The starting design is a 73-residue helical minibinder set against large ribosomal subunit protein bL12.

Target sequence: MNKEQILEAIKAMTVLELNDLVKAIEEEFGVTAAAPVVAGGAAAAAEEKTEFDVVLASAGAEKIKVIKVVREITGLGLKEAKEVVDNAPKALKEGVSKDEAEEIKAKLEEVGASVEVK

Starting binder sequence: SHELEDFLELAEEELREALRRDPGSVEKTIRDLADIFEDLVAEEDSEAAIERAMRRFMRIVRRFRRLARLLSQ

Folding the sequences together gives this model.
């Protein structure tokens, strides 16, 4: 069997459909930043940030392991998690504590991903 | 490559969970897994690795389809 024959067999395996809610991977639904804003006075002093966003910058070489971790973190279904990873850079969590953000970053970096905490 | 192997482990875990939770969802889970497998095969260069992965994937699919039928009465 060659690669093309195998790919054809995989495509033929998609059967049955019960489209409950075909994944509506609408590009633009709720891209709104959850913008927790420090309603600061006009103080020019540096303000300490209390909410952080975790952004998956790149999956790295271990894409499947990253997908698994993303699913655990986000609660997404497997296919949705794969799409997030495929479309990196992509926010995984928004408005979390610094400690939580760093923990998520560490888990993803352990499997080879590049992560930004903003 | 080891991405195909990692995927096959994940696929078996996903199908076990689907079967435990709702045997009726096994077929949808297989379809989602097959879509992902297709993408991984398309990126794999080793024909030997592809063939091994395909045989294993089909074995997993057959097993879980059979189990889902038995449990769905």
């Amino acid at each position: 069997m060659n690669k093309e024959q195998i790919l054809e067999a995989i495509k033929a395996m998609t059967v049955l459909e019960l489209n409950d809610l075909v994944k509506a991977i609408e590009e633009e639904f709720g891209v709104t930043a959850a913008a927790p804003v420090v309603a600061g006075g006009a103080a020019a002093a540096a303000e300490e940030k209390t909410e952080f966003d975790v952004v998956l910058a790149s999956a790295g070489a271990e894409k499947i392991k990253v997908i698994k971790v993303v699913r655990e973190i986000t609660g997404l279904g497997l296919k949705e998690a794969k799409e997030v990873v495929d479309n990196a850079p992509k926010a995984l969590k928004e408005g979390v504590s610094k400690d939580e953000a760093e923990e998520i970053k560490a888990k993803l970096e352990e499997v080879g991903a590049s992560v930004e905490v903003k | 490559s080891h991405e195909l192997e990692d995927f096959l482990e994940l696929a078996e875990e996903e199908l076990r969970e689907a079967l435990r939770r709702d045997p009726g969802s096994v077929e949808k889970t297989i379809r989602d897994l097959a879509d992902i497998f297709e993408d991984l095969v398309a990126e794999e260069d080793s024909e030997a690795a592809i063939e091994r992965a395909m045989r294993r994937f089909m074995r997993i699919v057959r097993r879980f389809r059979r189990l889902a039928r038995l449990l769905s009465q």

All structures and binding outcomes here are computed predictions, not measurements. The binder's first helix rests D6 and F7 on target I64, while its E13 and E14 form salt bridges with target K68 and R71. The second helix spans two patches, placing L33 and I36 against target L78, and F37 and V41 against target I10. The third lays I50, M54, F57 and M58 along the target helix bearing I6, I10 and M13. Each mutant is compared with the parent, the best design up to that point.

Does I36→D, which replaces a second-helix residue lying against target L78 and K82, weaken or strengthen binding? It weakens predicted binding, and the mutant has no reliable placement on the target. A short, charged aspartate is probably a poor partner for a leucine and the hydrocarbon stem of a lysine.

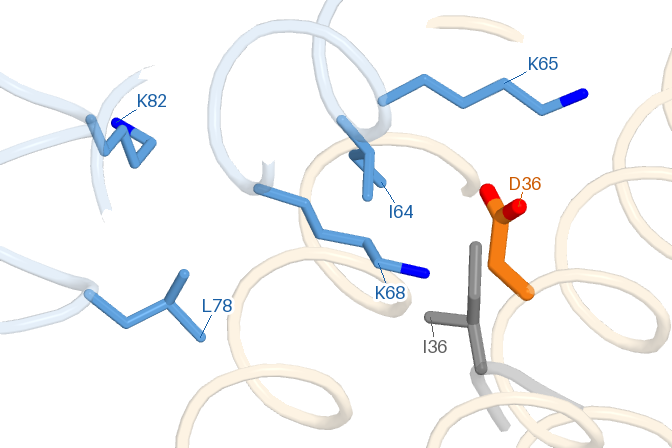
I36→D with target I64, K65, K68, L78 and K82, showing the old side chain in gray, the new one in orange and target residues in blue. In every panel, a dashed line is a polar contact in that particular model; the text counts only contacts that most of the models share.

Binder E3 grazes target residues A61 to I64, I36 meets target L78 and K82, D39 forms a salt bridge with target K82 near the like-charged target D86, and M58 touches target M13. Is binding worse or better with E3→M + I36→A + D39→M + M58→V? Worse, according to the prediction, and no dependable bound arrangement emerges. Shrinking two nonpolar side chains and removing a salt bridge could each contribute, but no single mutation can be blamed.

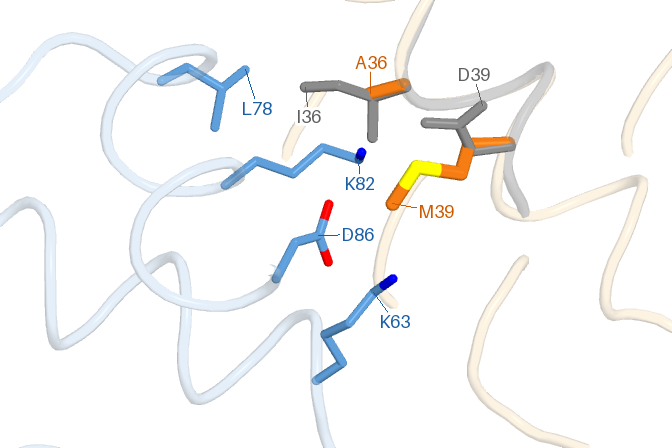
D39→M and I36→A near target K63, L78, K82 and D86, with the mutant overlaid on the parent's pose.

In the first helix, D6 touches target I64 and lies near another acid, target E62. Is the D6→M mutant a poorer binder than the parent? Yes, it is predicted to be poorer, and its position on the target is uncertain. The contacts do not explain this, since methionine removes a like-charge pairing and could suit an isoleucine neighbor.

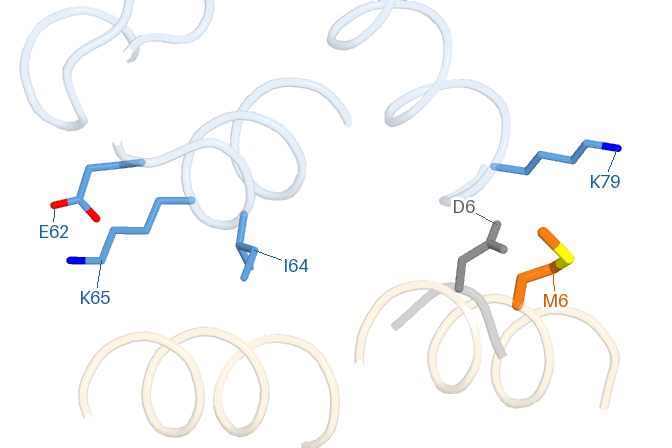
D6→M beside target E62, I64, K65 and K79.

How is the thermodynamic favorability of binding affected by I36→W, at the binder's contact with target L78 and K82? As computed, it is about the same, so the starting design remains the parent. The tryptophan keeps both partners and also reaches target I64 and I67 as the binder shifts. This site appears to accept a larger hydrophobic group without profiting from it.

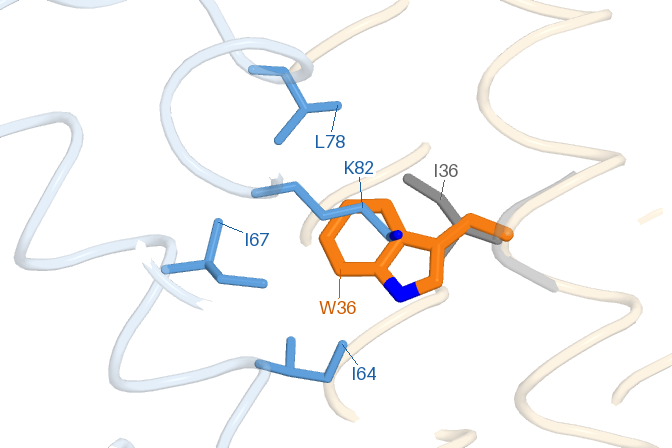
I36→W among target I64, I67, L78 and K82, with the parent overlaid on the mutant's pose.

Binder L10, in the first helix, only brushes target I64, K68 and L78. Would one anticipate the L10→F mutant to bind less well than the parent? No, far better binding is predicted, and it becomes the new parent. Phenylalanine settles against target I64, I67, K68 and L78, while binder H2 and E3 gain contact with target E62, though the latter pairs like charges. The ring likely fills a largely nonpolar hollow that leucine hardly reaches.

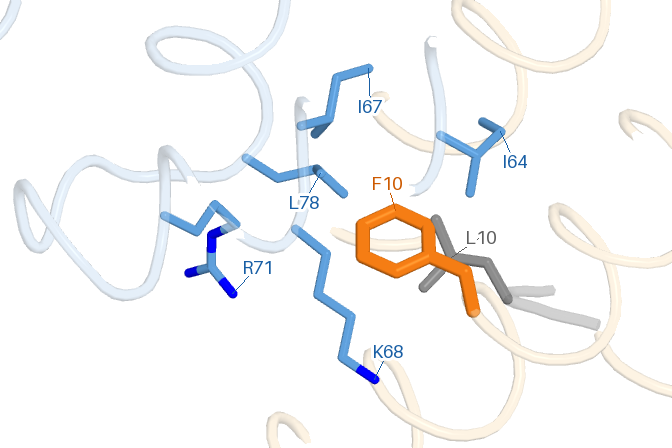
L10→F with target I64, I67, K68, R71 and L78.

Does E14→I, at a glutamate that leans on target R71 and forms a salt bridge with it, weaken or strengthen binding? It greatly weakens modelled binding, leaving no trustworthy pose. Isoleucine cannot pair with arginine's positive charge, which suggests that the bridge helps hold the first helix in place.

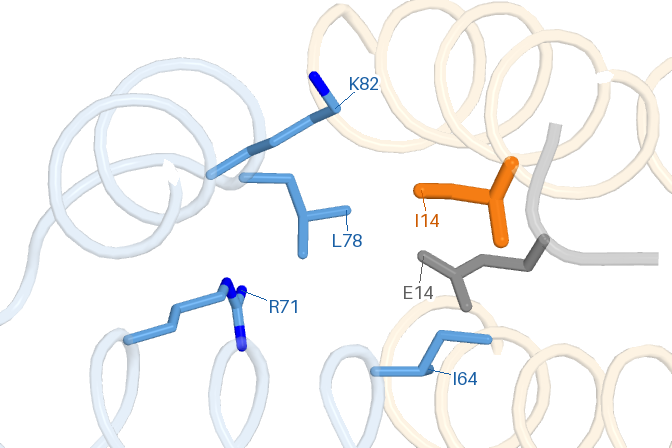
E14→I near target I64, R71, L78 and K82.

Is binding worse or better with D6→A, which trims the aspartate lying on target I64 and near target E62? Neither; predicted binding is essentially unchanged, and the parent stays. Alanine still touches target I64. Binder E3 gains a hydrogen bond to that residue's backbone and is no longer close in charge to target E62, while binder H2 loses its hydrogen bond and packing with target E62. These small changes may cancel out.

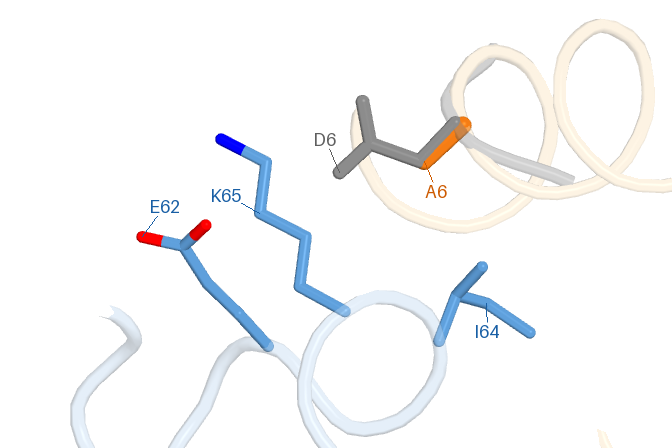
D6→A beside target E62, I64 and K65.

Near the end of the second helix, A42 makes a backbone hydrogen bond with target K3. Is the A42→E mutant a poorer binder than the parent? No, it is modelled as roughly equivalent and is not kept. The hydrogen bond survives and the glutamate meets target L7. Binder R31 reaches target T14 and binder V41 adds a backbone hydrogen bond to target K3, while binder H2 loses packing on target E62. The added contacts seem to bring no net benefit.

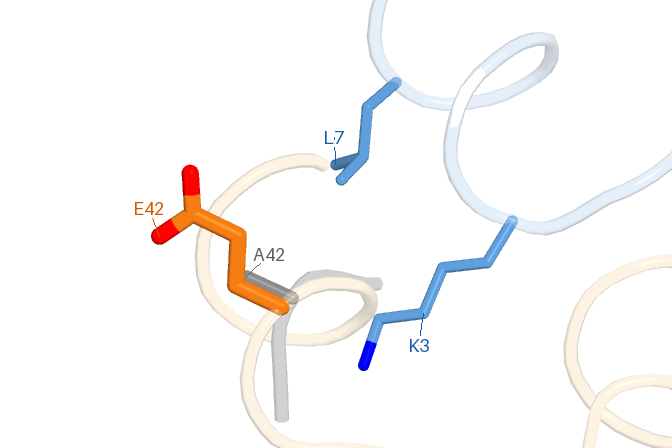
A42→E with target K3 and L7.

How is the favorability of binding affected by E44→D, in a binder loop whose backbone hydrogen-bonds to target K3? It is virtually unaffected in the prediction, so the parent stands. The bond persists, binder V41 gains a backbone bond to the same lysine, and binder H2 stops packing against target E62. A contact made through the backbone probably cares little about the length of the acid.

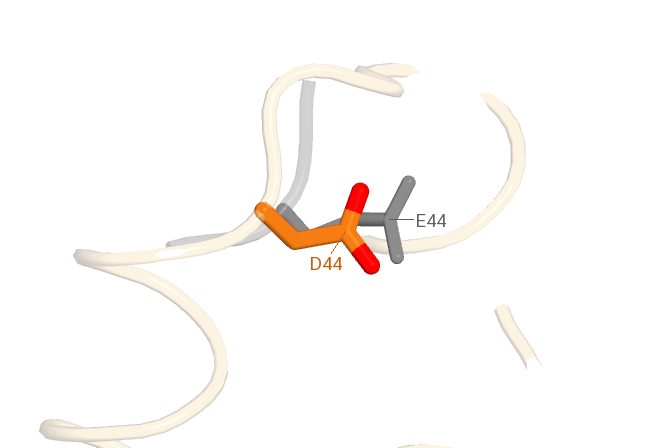
E44→D, with no target residue near enough to be drawn.

Binder E38, in the second helix, lies against target K11. Would one expect the E38→Q mutant to bind less well than the parent? No, comparable binding is expected, and the mutation is left behind. The similarly sized but neutral glutamine touches target I10 instead, suggesting that the negative charge contributes little here.

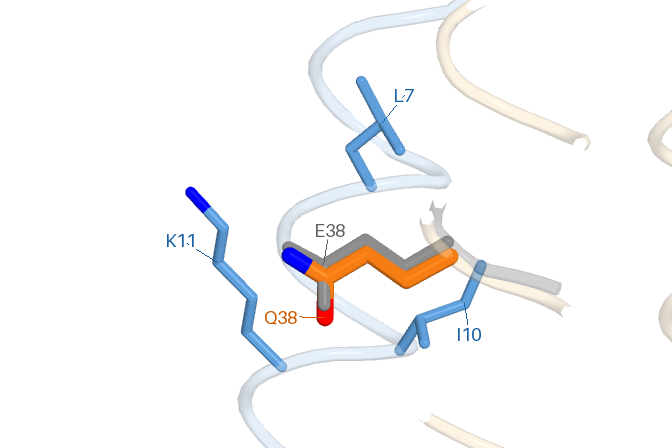
E38→Q beside target L7, I10 and K11.

Does F10→W, which enlarges the ring seated among target I64, I67, K68 and L78, weaken or strengthen binding? It sharply weakens predicted binding. Tryptophan touches the same residues, but binder H2 and E3 lose their packing against target E62. The bigger ring may fit the hollow less well and displace the helix, although the contacts alone hardly explain so large a drop.

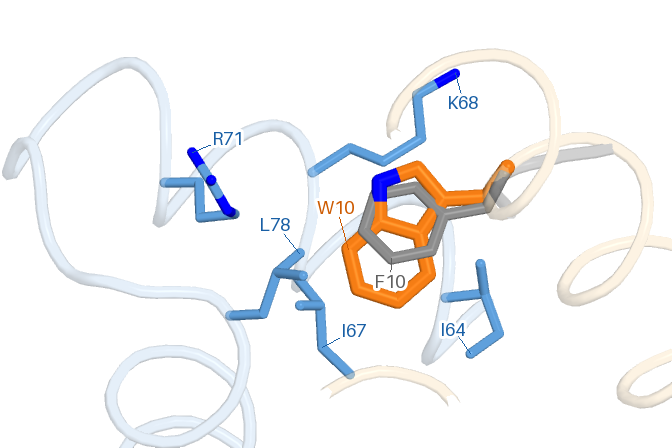
F10→W among target I64, I67, K68, R71 and L78, with the parent superimposed on the mutant's pose.

Binder M54 rests on target I6 and I10, whereas binder D35 only skims target T14 and K82, D45 skims target K3, and E51 skims target M1 and I6. Is binding worse or better with D35→A + D45→E + E51→R + M54→W? Better, as computed, and all four mutations pass into the new parent. W54 spreads over target I6, A9, I10 and M13, and A35 meets target K82. E45 has no lasting target contact and R51 stays marginal, while binder A34 and V61 gain contact with target M13. Broader coverage of this nonpolar helix face is a plausible cause, but the mutations' separate effects are unknown.

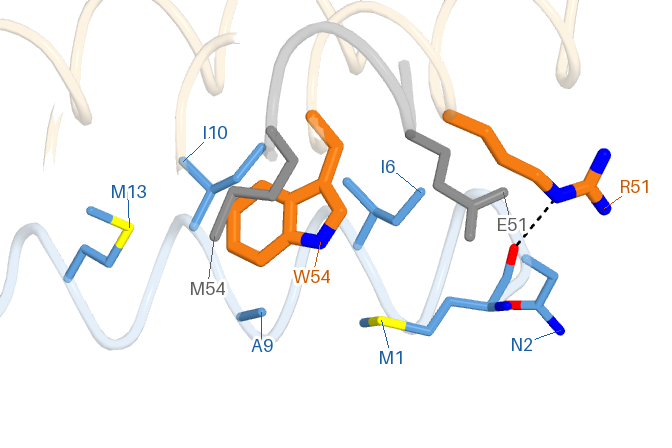
M54→W and E51→R with target M1, N2, I6, A9, I10 and M13.

Binder D6 still sits against target I64, close to the like charge of target E62. Is the D6→F mutant a poorer binder than the parent? No, it is predicted to be a better one, and it takes over as parent. The ring lies on a different patch, target L78, K79 and K82, while binder F10 gives up its contact with target L78. A flat aromatic face probably suits the surface formed by the leucine and the lysine stems.

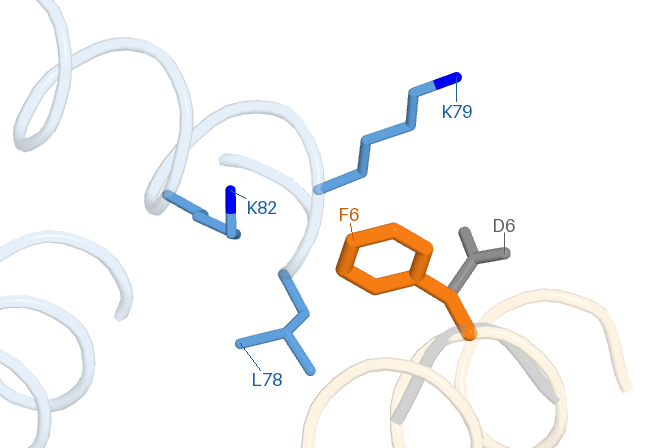
D6→F with target L78, K79 and K82, the parent overlaid on the mutant's pose.

In this parent too, A42 makes a backbone hydrogen bond with target K3. How is the favorability of binding affected by A42→E now? It goes down steeply in the prediction. As before, the bond remains, the glutamate touches target L7 and binder V41 adds a backbone bond to target K3, so these contacts do not account for the loss. A mutation tolerated in one parent need not be tolerated in another.

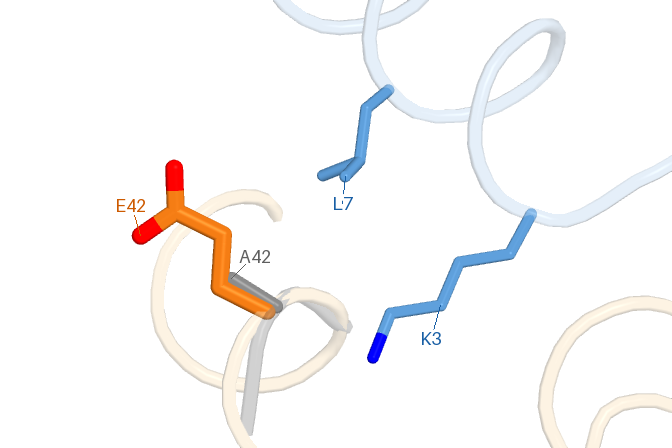
A42→E beside target K3 and L7, with the parent superimposed on the mutant's pose.

Would one anticipate poorer binding from F6→L, which replaces the ring resting on target L78, K79 and K82? Yes, much weaker binding is predicted. The binder shifts, with L6 meeting target I64 and K65, and F7 also meeting target I64. Binder E3 loses its salt bridge with target R71, its contact with target G77 and its hydrogen bond to the backbone of target L78, ending up beside the like-charged target E62. Leucine seems unable to support the arrangement that phenylalanine allows.

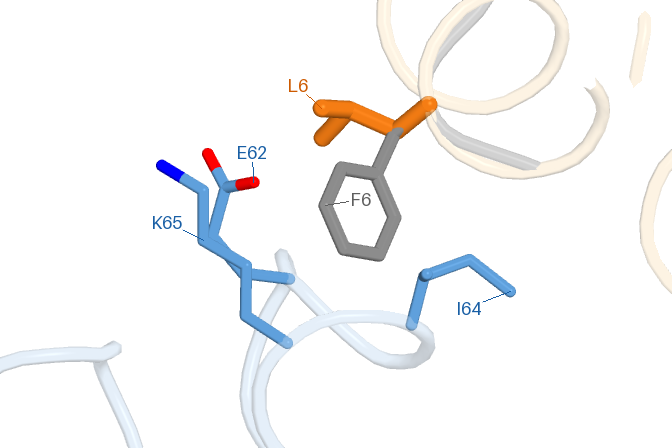
F6→L near target E62, I64 and K65, with the parent overlaid on the mutant's pose.

Does L33→E, at a second-helix leucine that now lies against target I64, weaken or strengthen binding? It severely weakens predicted binding, and the mutant cannot be placed on the target with confidence. The likely cost is exchanging a hydrophobic contact for a charge pressed against a nonpolar side chain.

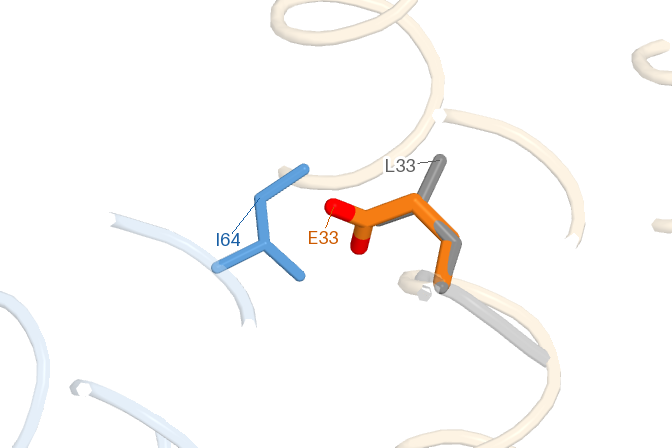
L33→E beside target I64, with the mutant superimposed on the parent's pose.

Which design comes out best overall? It is the one carrying D6→F + L10→F + D35→A + D45→E + E51→R + M54→W. Its interface is modelled with confidence, and it is predicted to bind far better than the starting design.

Its sequence is: SHELEFFLEFAEEELREALRRDPGSVEKTIRDLAAIFEDLVAEEESEAAIRRAWRRFMRIVRRFRRLARLLSQ

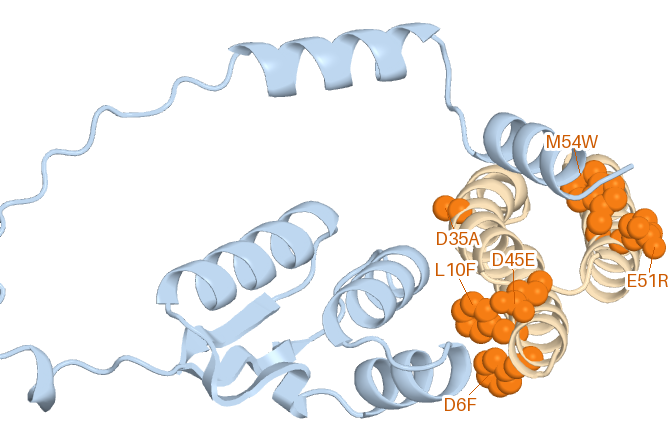
The whole final complex, with the target in pale blue, the binder in pale orange and side chains that differ from the start as orange spheres.

What does this target want from a binder? The predictions favor nonpolar coverage of two patches. On the one around target I64, I67, L78 and K82, they favor phenylalanine at binder positions 6 and 10, supported by hydrophobic residues at 33 and 36. On the other, around target I6, L7, A9, I10 and M13, the best design uses F37, V41, I50, W54, F57, M58 and V61, though the evidence for W54 comes only from a combined mutant. Acids at the rim complement the target's bases: binder E3 and E43 pair with target R71, binder E14 now pairs with target K63, and binder D39 with target K68.

The predictions argue against acids at binder positions 33 and 36, isoleucine in place of binder E14, and glutamate at 42 in the best design. Conservative changes at binder 38 and 44 make little difference where tested. Shape seems to matter as much as hydrophobicity, since tryptophan at binder position 10 and methionine or leucine at 6 all lower predicted binding relative to their parents, whereas phenylalanine raises it at both.